Engineer: The target is a Fic/DOC family protein from Legionella, possibly just one domain, and the binder is a 93-residue minibinder.

Target: MLEIFDENHCFSAEDLCNIHELWLGDVYPFAGKYRTVNMEKAGFPFAPAINIAKLMVAFEKEYLSNYTPCHYTDLDELAYALGVVHVEFIIIHPFREGNGRTARLLADLMVMQAKKPPLNYTAIDQTQNPEGFSHYILAIHAGFTGDYSLISSIFKLLIEQSI

Starting binder: DDDDDDDDYLFDRLDDDSRRSYLRRWRSLLRRVYDKFKKSRDAGDRARVVYYFRLFIALFRLFAAFFGNGRRDADDFREIFRMFRRMEEFLRR

Predicted complex (target, then binder):
């Protein structure tokens, strides 16, 4: 398990399942397993459950293998890498619960591979900054059409605030 | 995103064995990260020392979030806080 947290580790879809099971295995029977029910939130449909396994394989191939290990030194490139991986994971929403925190841990692991501190998410926390959270949701929605500029700007802010 | 991962009433409803198992798993993980910190420190590898300190923080935050506002205080986290303080003390030197 800890070898997957190496600064040179190329993350896989299985790693995310293993992290989720490690975190929630004593709490939820679904820990580490993709959901089997369709889900939506406020008119935002997540990926159909029947497609999740295929989508996570594609996510690994197209995003995890290309953006991890995350060694970008340029801040705009780093923010883009974090933003793309984050949005594409959130859109799939592979687990019944814990998707947001799993995605944020992955972003923290990636930014640490780039020799930066783990992020502070206060600026987009729904309770502490509802307007920042609303901007974050808009950025996720823009990612549906492949527009990563908004989510990249958010991660750039988060990185700048952490250094 | 309405994925609320910080639900401390669920932890309070777990039986004592499940609660102890969860805490034991996270203490074991964090101790293994701390051991990597110490190995990097002994090797003089400052970059890896900083990396494992940050990893400890990231994993601690994931672990602690489950306890929420109803979490027990330092008693549940005593060994973890000792490891954190020792790493902090070294990094300040």
């Amino acid at each position: 398990m800890l070898e997957i947290f190496d600064e040179n580790h190329c993350f896989s879809a299985e790693d995310l399942c293993n992290i989720h099971e490690l975190w929630l295995g004593d709490v939820y029977p679904f820990a580490g397993k993709y959901r089997t029910v369709n889900m939506e939130k406020a008119g935002f449909p997540f990926a159909p459950a029947i497609n999740i396994a295929k989508l996570m394989v594609a996510f690994e191939k197209e995003y995890l293998s290309n953006y991890t290990p995350c060694h970008y030194t340029d801040l705009d490139e780093l923010a883009y890498a974090l933003g793309v991986v984050h949005v594409e994971f959130i859109i799939i929403h592979p687990f019944r619960e814990g998707n947001g925190r799993t995605a944020r841990l992955l972003a923290d692991l990636m930014v640490m591979q780039a020799k930066k501190p783990p992020l502070n998410y206060t600026a987009i926390d729904q309770t502490q900054n509802p307007e920042g959270f609303s901007h974050y949701i808009l950025a996720i929605h823009a990612g549906f059409t492949g527009d990563y500029s908004l989510i990249s700007s958010i991660f750039k802010l988060l990185i700048e605030q952490s250094i | 995103d309405d994925d609320d991962d910080d639900d401390d009433y669920l932890f309070d409803r777990l039986d004592d064995d499940s609660r102890r198992s969860y805490l034991r798993r996270w203490r074991s993980l964090l101790r293994r990260v701390y051991d990597k910190f110490k190995k990097s420190r002994d090797a003089g590898d400052r970059a890896r020392v900083v990396y494992y300190f940050r990893l400890f923080i990231a994993l601690f935050r994931l672990f602690a979030a489950f306890f929420g506002n109803g979490r027990r205080d330092a008693d549940d986290f005593r060994e973890i806080f000792r490891m954190f303080r020792r790493m902090e003390e070294f990094l300040r030197r």

Where does the binder sit?

Analyst: Its two helices lie against the target's N-terminal loop, the stretch from L22 to Y28, and the region from R101 to L119. Its acidic tail reaches toward K41 and G98. All structures and binding outcomes here are computed, not measured.

Engineer: Edited positions are always the binder's, and the residues they touch are the target's. Take L to V at position 29 and Y to W at position 51. L29 packs against L2 and L22, while Y51 hydrogen-bonds to the F5 backbone and touches F5, D6, E7 and M112. Good idea or bad?

Analyst: Good idea, predicted affinity rises. V29 keeps only L22, while W51 retains the tyrosine's contacts and adds Q113. The larger ring may cover this patch better, though either edit could be responsible. This mutant becomes the incumbent, the design to beat.

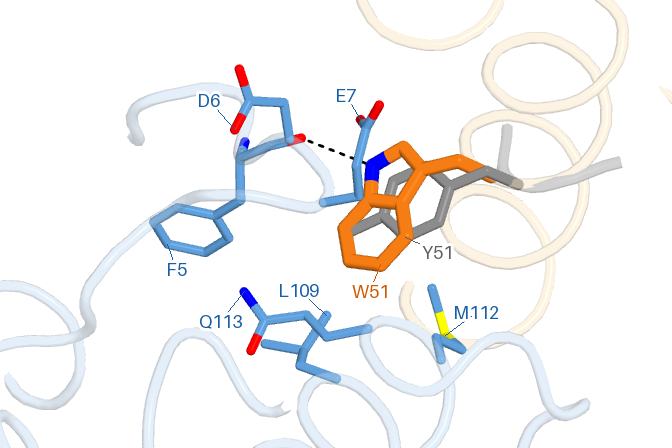
Y to W at position 51 near target F5, M112 and Q113, with the old side chain gray, the new orange and target residues blue. The close-ups each come from a single predicted structure, whose polar contacts are dashed; only those that persist from model to model count as bonds in the text.

Engineer: Do S to G at position 18, V to K at 33 and K to T at 36 impair binding? S18 grazes D26, and the other two rest on I4.

Analyst: Yes, predicted binding is severely impaired, and no reliable pose emerges. Lysine may put charge against greasy I4, and glycine may loosen the helix.

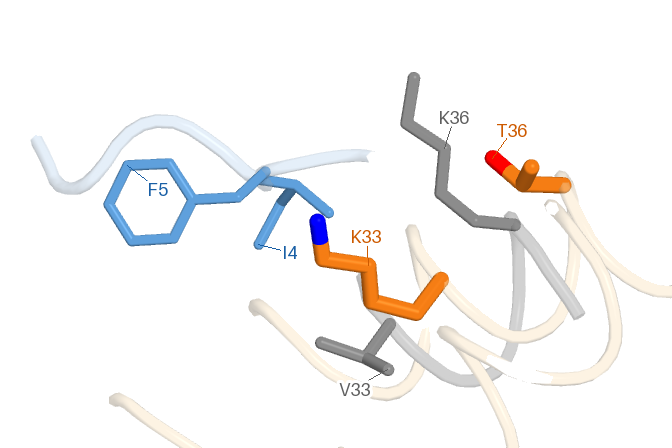
V to K at 33 and K to T at 36, overlaid on the earlier pose near target I4 and F5.

Engineer: Should I worry about L to V at both 55 and 62? L55 skims I4, F5, L109 and M112. L62 packs against W23 and hydrogen-bonds to it through the backbone.

Analyst: Yes, binding is predicted to worsen. V55 meets M112 and V62 adds L105, but that hydrogen bond goes, as do the binder's R25 bonds to the E21 and L22 backbones. Shorter, branched side chains may reseat the helices.

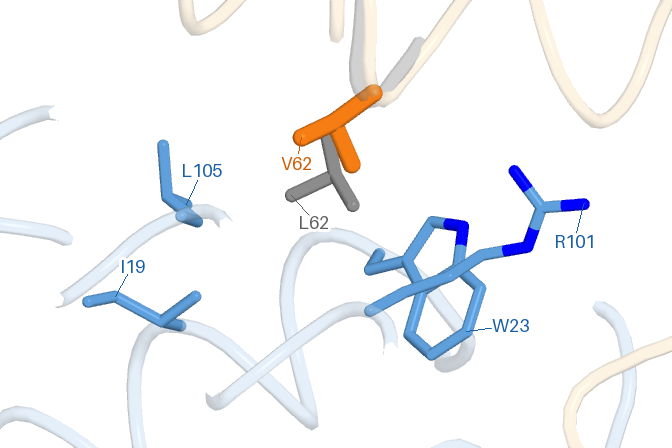
L to V at 62 beside target W23 and L105.

Engineer: Does the hold change with L to W at 10 and 55, R to Q at 25 and R to E at 48? L10 touches V27 and Y28, while R48 and L55 make only glancing contact. R25 bonds to the E21 and L22 backbones and salt-bridges D26.

Analyst: Yes, the modelled hold is far weaker. W10 reaches L24 and W55 packs against F5 and L109, but Q25 loses the salt bridge and E48 sits near acidic E7. Poorer charge pairing is a plausible cause.

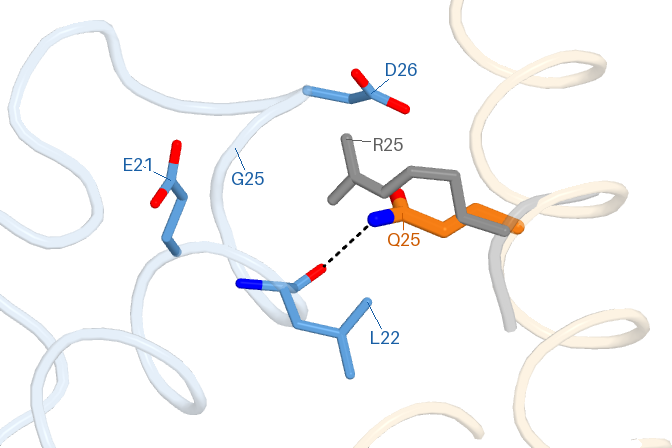
R to Q at 25 beside target E21, L22 and D26.

Engineer: A verdict on D to E at 2, D to H at 3, R to F at 61 and F to M at 66? D2 bonds to K41, D3 to the G98 to G100 backbone, and R61 to the L119 backbone. F66 covers W23, L24 and V27.

Analyst: Unchanged, as predicted. E2 moves to F46 and H3 to F133 and Y136, F61 has no stable partner, and M66 keeps W23 and V27. The tail seems able to settle elsewhere.

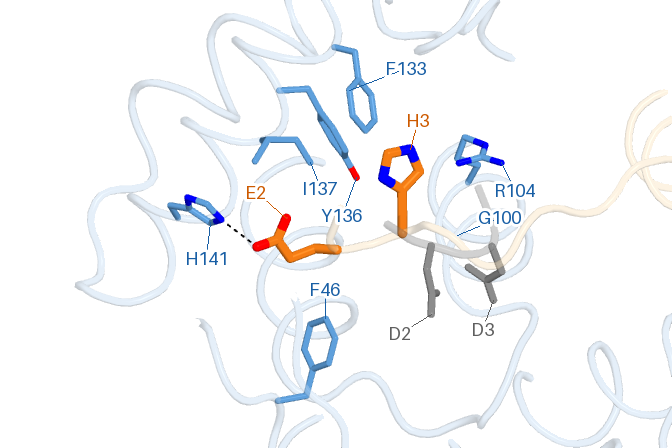
D to H at 3 and D to E at 2 near target F46, F133 and Y136, with the old binder overlaid on the new pose.

Engineer: Which way does binding move with S to H at 21, I to S at 57, A to V at 58 and A to S at 65? S21 hydrogen-bonds to D26, I57 has no lasting contact, A58 brushes L105 and M112, and A65 touches R101.

Analyst: Upward, in the prediction. V58 packs against L105, D108, M112 and P118, S65 hydrogen-bonds to W23 and R101, H21 adds packing on D26, and S57 stays free. Filling space and pairing polar groups could both help. All four enter the incumbent.

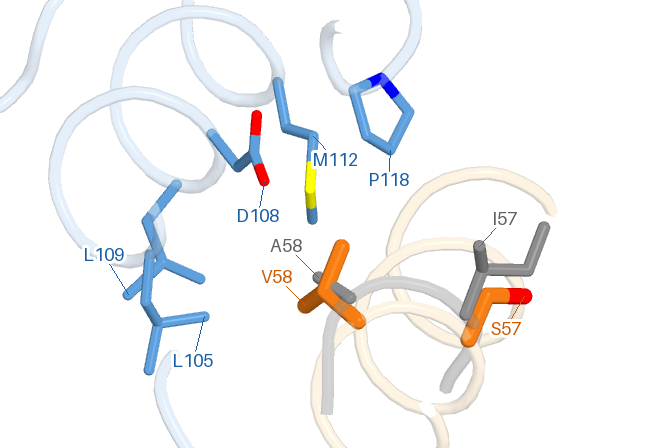
A to V at 58 and I to S at 57, with target L105, D108, M112 and P118.

Engineer: S to R at 18 and R to N at 54: good idea or bad? S18 grazes D26. R54 lies on M112, P117 and P118 and bonds to the K116 backbone.

Analyst: Neither, predicted binding holds steady. R18 still only grazes D26, and N54 keeps M112 and P118, so arginine's extra reach at 54 looks dispensable.

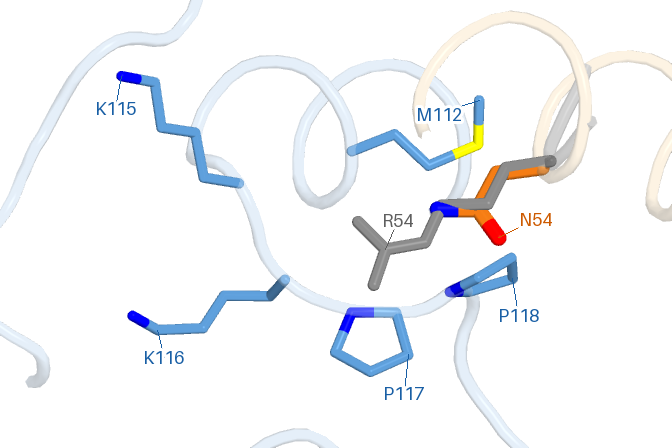
R to N at 54 beside target M112, K116 and P118.

Engineer: Does R to N at 54 impair binding alongside D to S at 1, L to A at 10 and S to T at 65? D1's backbone bonds to K41, L10 touches V27, and S65 bonds to W23 and R101.

Analyst: No, modelled binding is left intact. S1 and A10 scarcely reach the target, suggesting those contacts matter little. T65 keeps a hydroxyl bonded to W23.

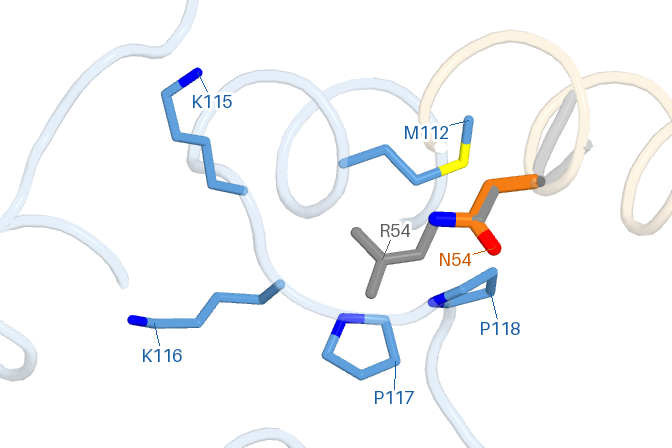
R to N at 54 near target M112 and P118.

Engineer: Should I worry about L to F at 14 and R to W at 32? L14 touches D26 and V27, while R32 bonds to the L2 backbone and rests on I4.

Analyst: No, they are predicted to leave binding alone. F14 keeps V27 and W32 lies against L2 and E3, perhaps an even trade.

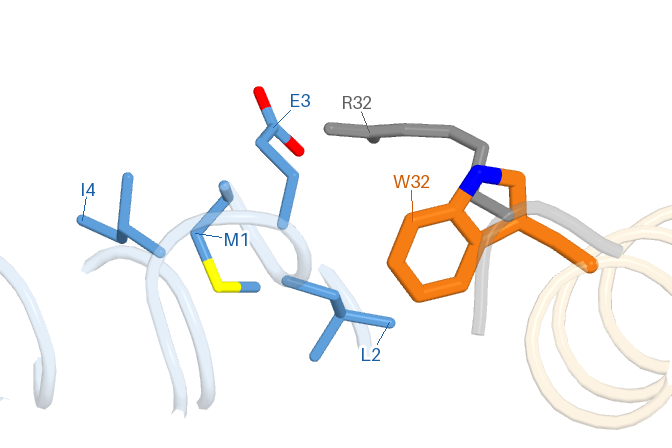
R to W at 32 beside target L2, E3 and I4.

Engineer: Is the hold different with just D to S at 1, R to N at 54 and S to T at 65, from the same starting contacts?

Analyst: Not really, the computed hold is about the same. T65 now packs against R101 with neither of serine's hydrogen bonds, so those may be optional.

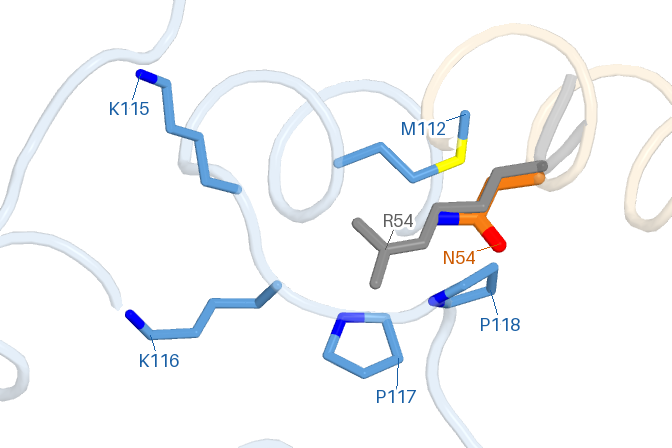
R to N at 54 with target K116, P117 and P118.

Engineer: A verdict on R to M at 25 and W to K at 51? R25 grips L22 and D26, and W51 spans F5 to E7, M112 and Q113.

Analyst: Decline, predicted to be steep, with no trustworthy pose. Methionine cannot form a salt bridge and lysine lacks a broad ring, so two anchors may be lost together.

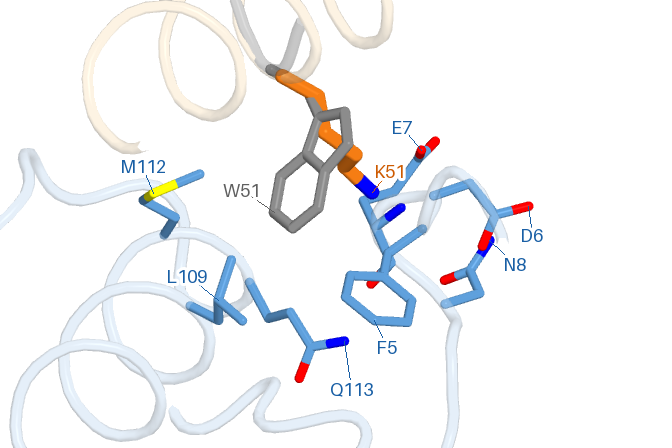
W to K at 51, overlaid on the earlier pose near target F5, M112 and Q113.

Engineer: Which direction for D to E at 4 and L to V at 14? D4 salt-bridges R104 and bonds to the R101 backbone, and L14 touches D26 and V27.

Analyst: None, predicted binding stays put. E4 drifts toward Q126 and V14 keeps V27. A new salt bridge from binder R48 to target D6 may compensate.

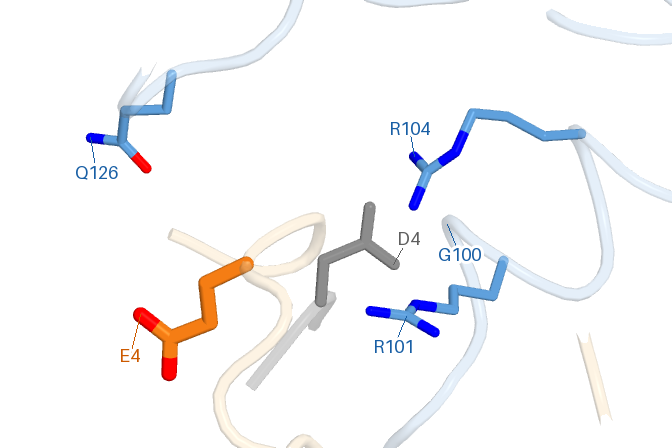
D to E at 4 with target R101, R104 and Q126.

Engineer: L to Y at 10, L to K at 62 and S to R at 65: good idea or bad? L10 touches V27, while L62 and S65 both meet W23 and R101.

Analyst: Bad idea, predicted binding drops. Y10 adds Y28, but K62 sits near positive R101, R65 finds no partner, and binder V58 loses L105 and M112. Charge repulsion probably disturbs the packing.

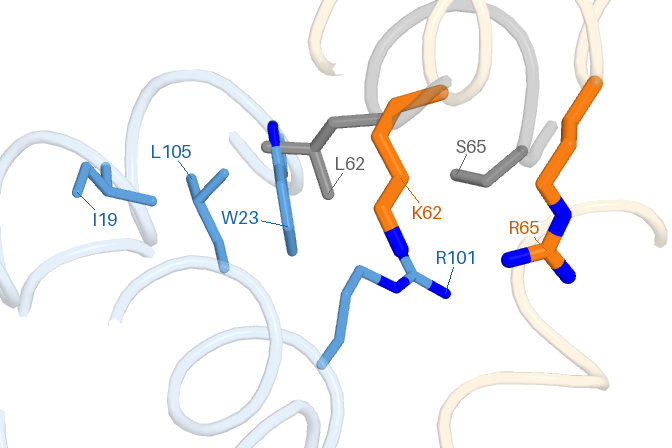
L to K at 62 and S to R at 65 near target W23 and R101.

Engineer: Do L to V at 14, H to S at 21, R to N at 54 and F to I at 66 impair binding? L14 and H21 touch D26, R54 lies along K116 to P118, and F66 covers W23, L24 and V27.

Analyst: No, binding is expected to stay intact. V14 and S21 only skim D26, N54 keeps M112 and P118, and I66 keeps W23 and V27. These positions apparently tolerate smaller residues.

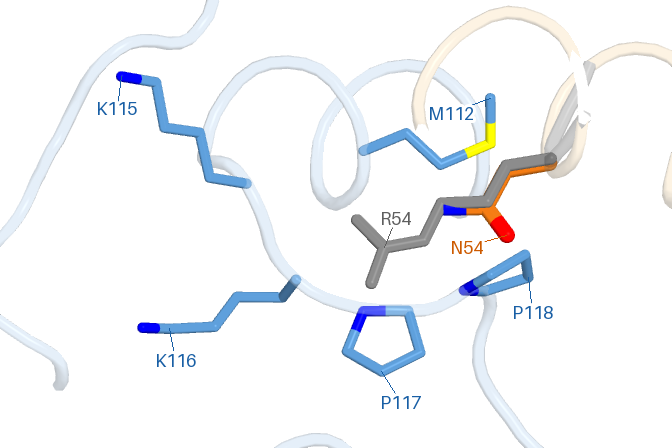
R to N at 54 alongside target M112 and P117.

Engineer: Should I worry about D to S at 2, L to S at 10 and R to Y at 25? D2 salt-bridges R104, L10 touches V27, and R25 holds L22 and D26.

Analyst: Yes, predicted binding worsens. Both serines largely disengage, and Y25 only packs against L22. Since other mutants tolerate edits at 2 and 10, losing arginine's polar contacts is the likelier cause.

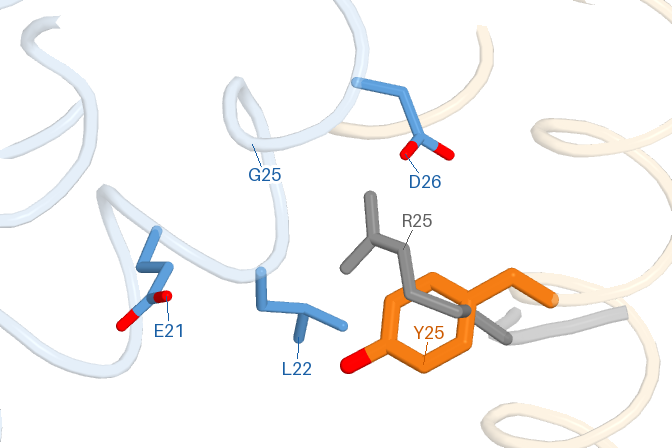
R to Y at 25 beside target L22 and D26.

Engineer: Does the hold change with D to E at 2, D to N at 3 and L to M at 62? D2 pairs with R104, D3 bonds along G98 to G100, and L62 touches W23 and R101.

Analyst: Not really, it is modelled much as before. E2 shifts to N99 and G100, and N3 to Q126. M62 adds I19 and L105, so a long, uncharged chain seems to suit this spot.

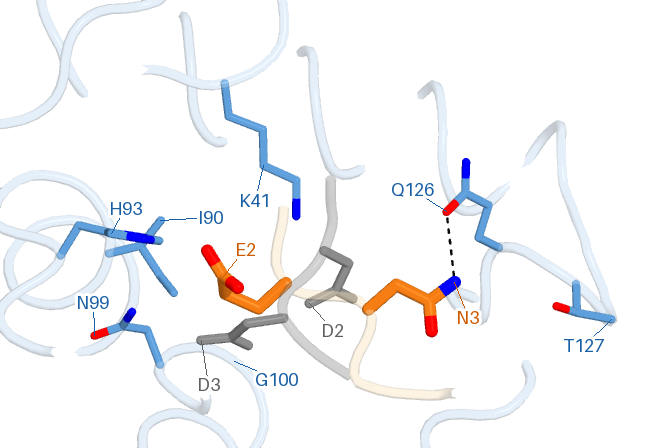
D to N at 3 and D to E at 2 near target N99, G100 and Q126, with the old binder overlaid on the new pose.

Engineer: A verdict on D to Y at 2, R to L at 25, W to V at 51 and F to M at 66? They start against R104, D26, F5 and W23 respectively.

Analyst: Decline, and a large predicted one. Y2 finds K41, F44, I137 and H141, and M66 keeps its predecessor's contacts. But L25 only packs against L22 and V51 loses contact, which probably outweighs the tail's gains.

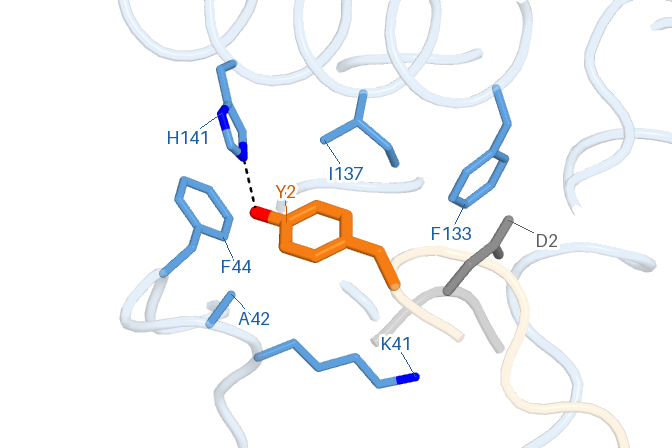
D to Y at 2 near target K41, F44, I137 and H141, with the old binder overlaid on the new pose.

Engineer: Which direction for S to D at 28, R to N at 54 and F to V at 66? S28 has no stable partner, R54 meets M112 and K116 to P118, and F66 covers W23, L24 and V27.

Analyst: Upward, by prediction, making this the incumbent. D28 stays free, N54 keeps M112 and P118, and V66 keeps only V27. The contacts don't explain the gain, and earlier mutants carrying N54 are neutral.

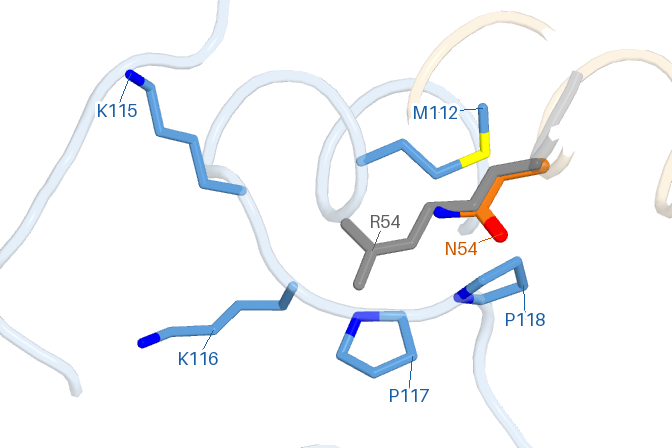
R to N at 54 against target M112 and P118.

Engineer: Which design is best overall?

Analyst: That one, predicted to bind far better than the start, with a confidently modelled interface: DDDDDDDDYLFDRLDDDSRRHYLRRWRDVLRRVYDKFKKSRDAGDRARVVWYFNLFSVLFRLFASVFGNGRRDADDFREIFRMFRRMEEFLRR

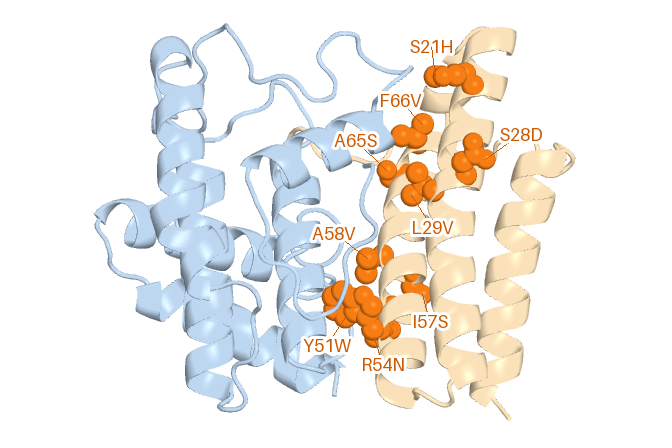
The final complex, target pale blue and binder pale orange, with side chains that differ from the start as orange spheres.

Engineer: So what does this target want?

Analyst: The predictions favor arginine at binder position 25, pairing with target D26 and the L22 backbone, and a large aromatic at 51 across F5 and M112. Every mutant replacing R25 or W51 fares worse, though always with other edits present. They also favor valine at 58 against L105 and M112, leucine or methionine at 62 against W23, a small residue at 65, and a nonpolar one at 33 against I4.

The acidic tail and positions 14, 54 and 66 look tolerant. The predictions argue against positive charge at 62 and 65 near target R101, negative charge at 48 near E7, and shortening both 55 and 62 to valine.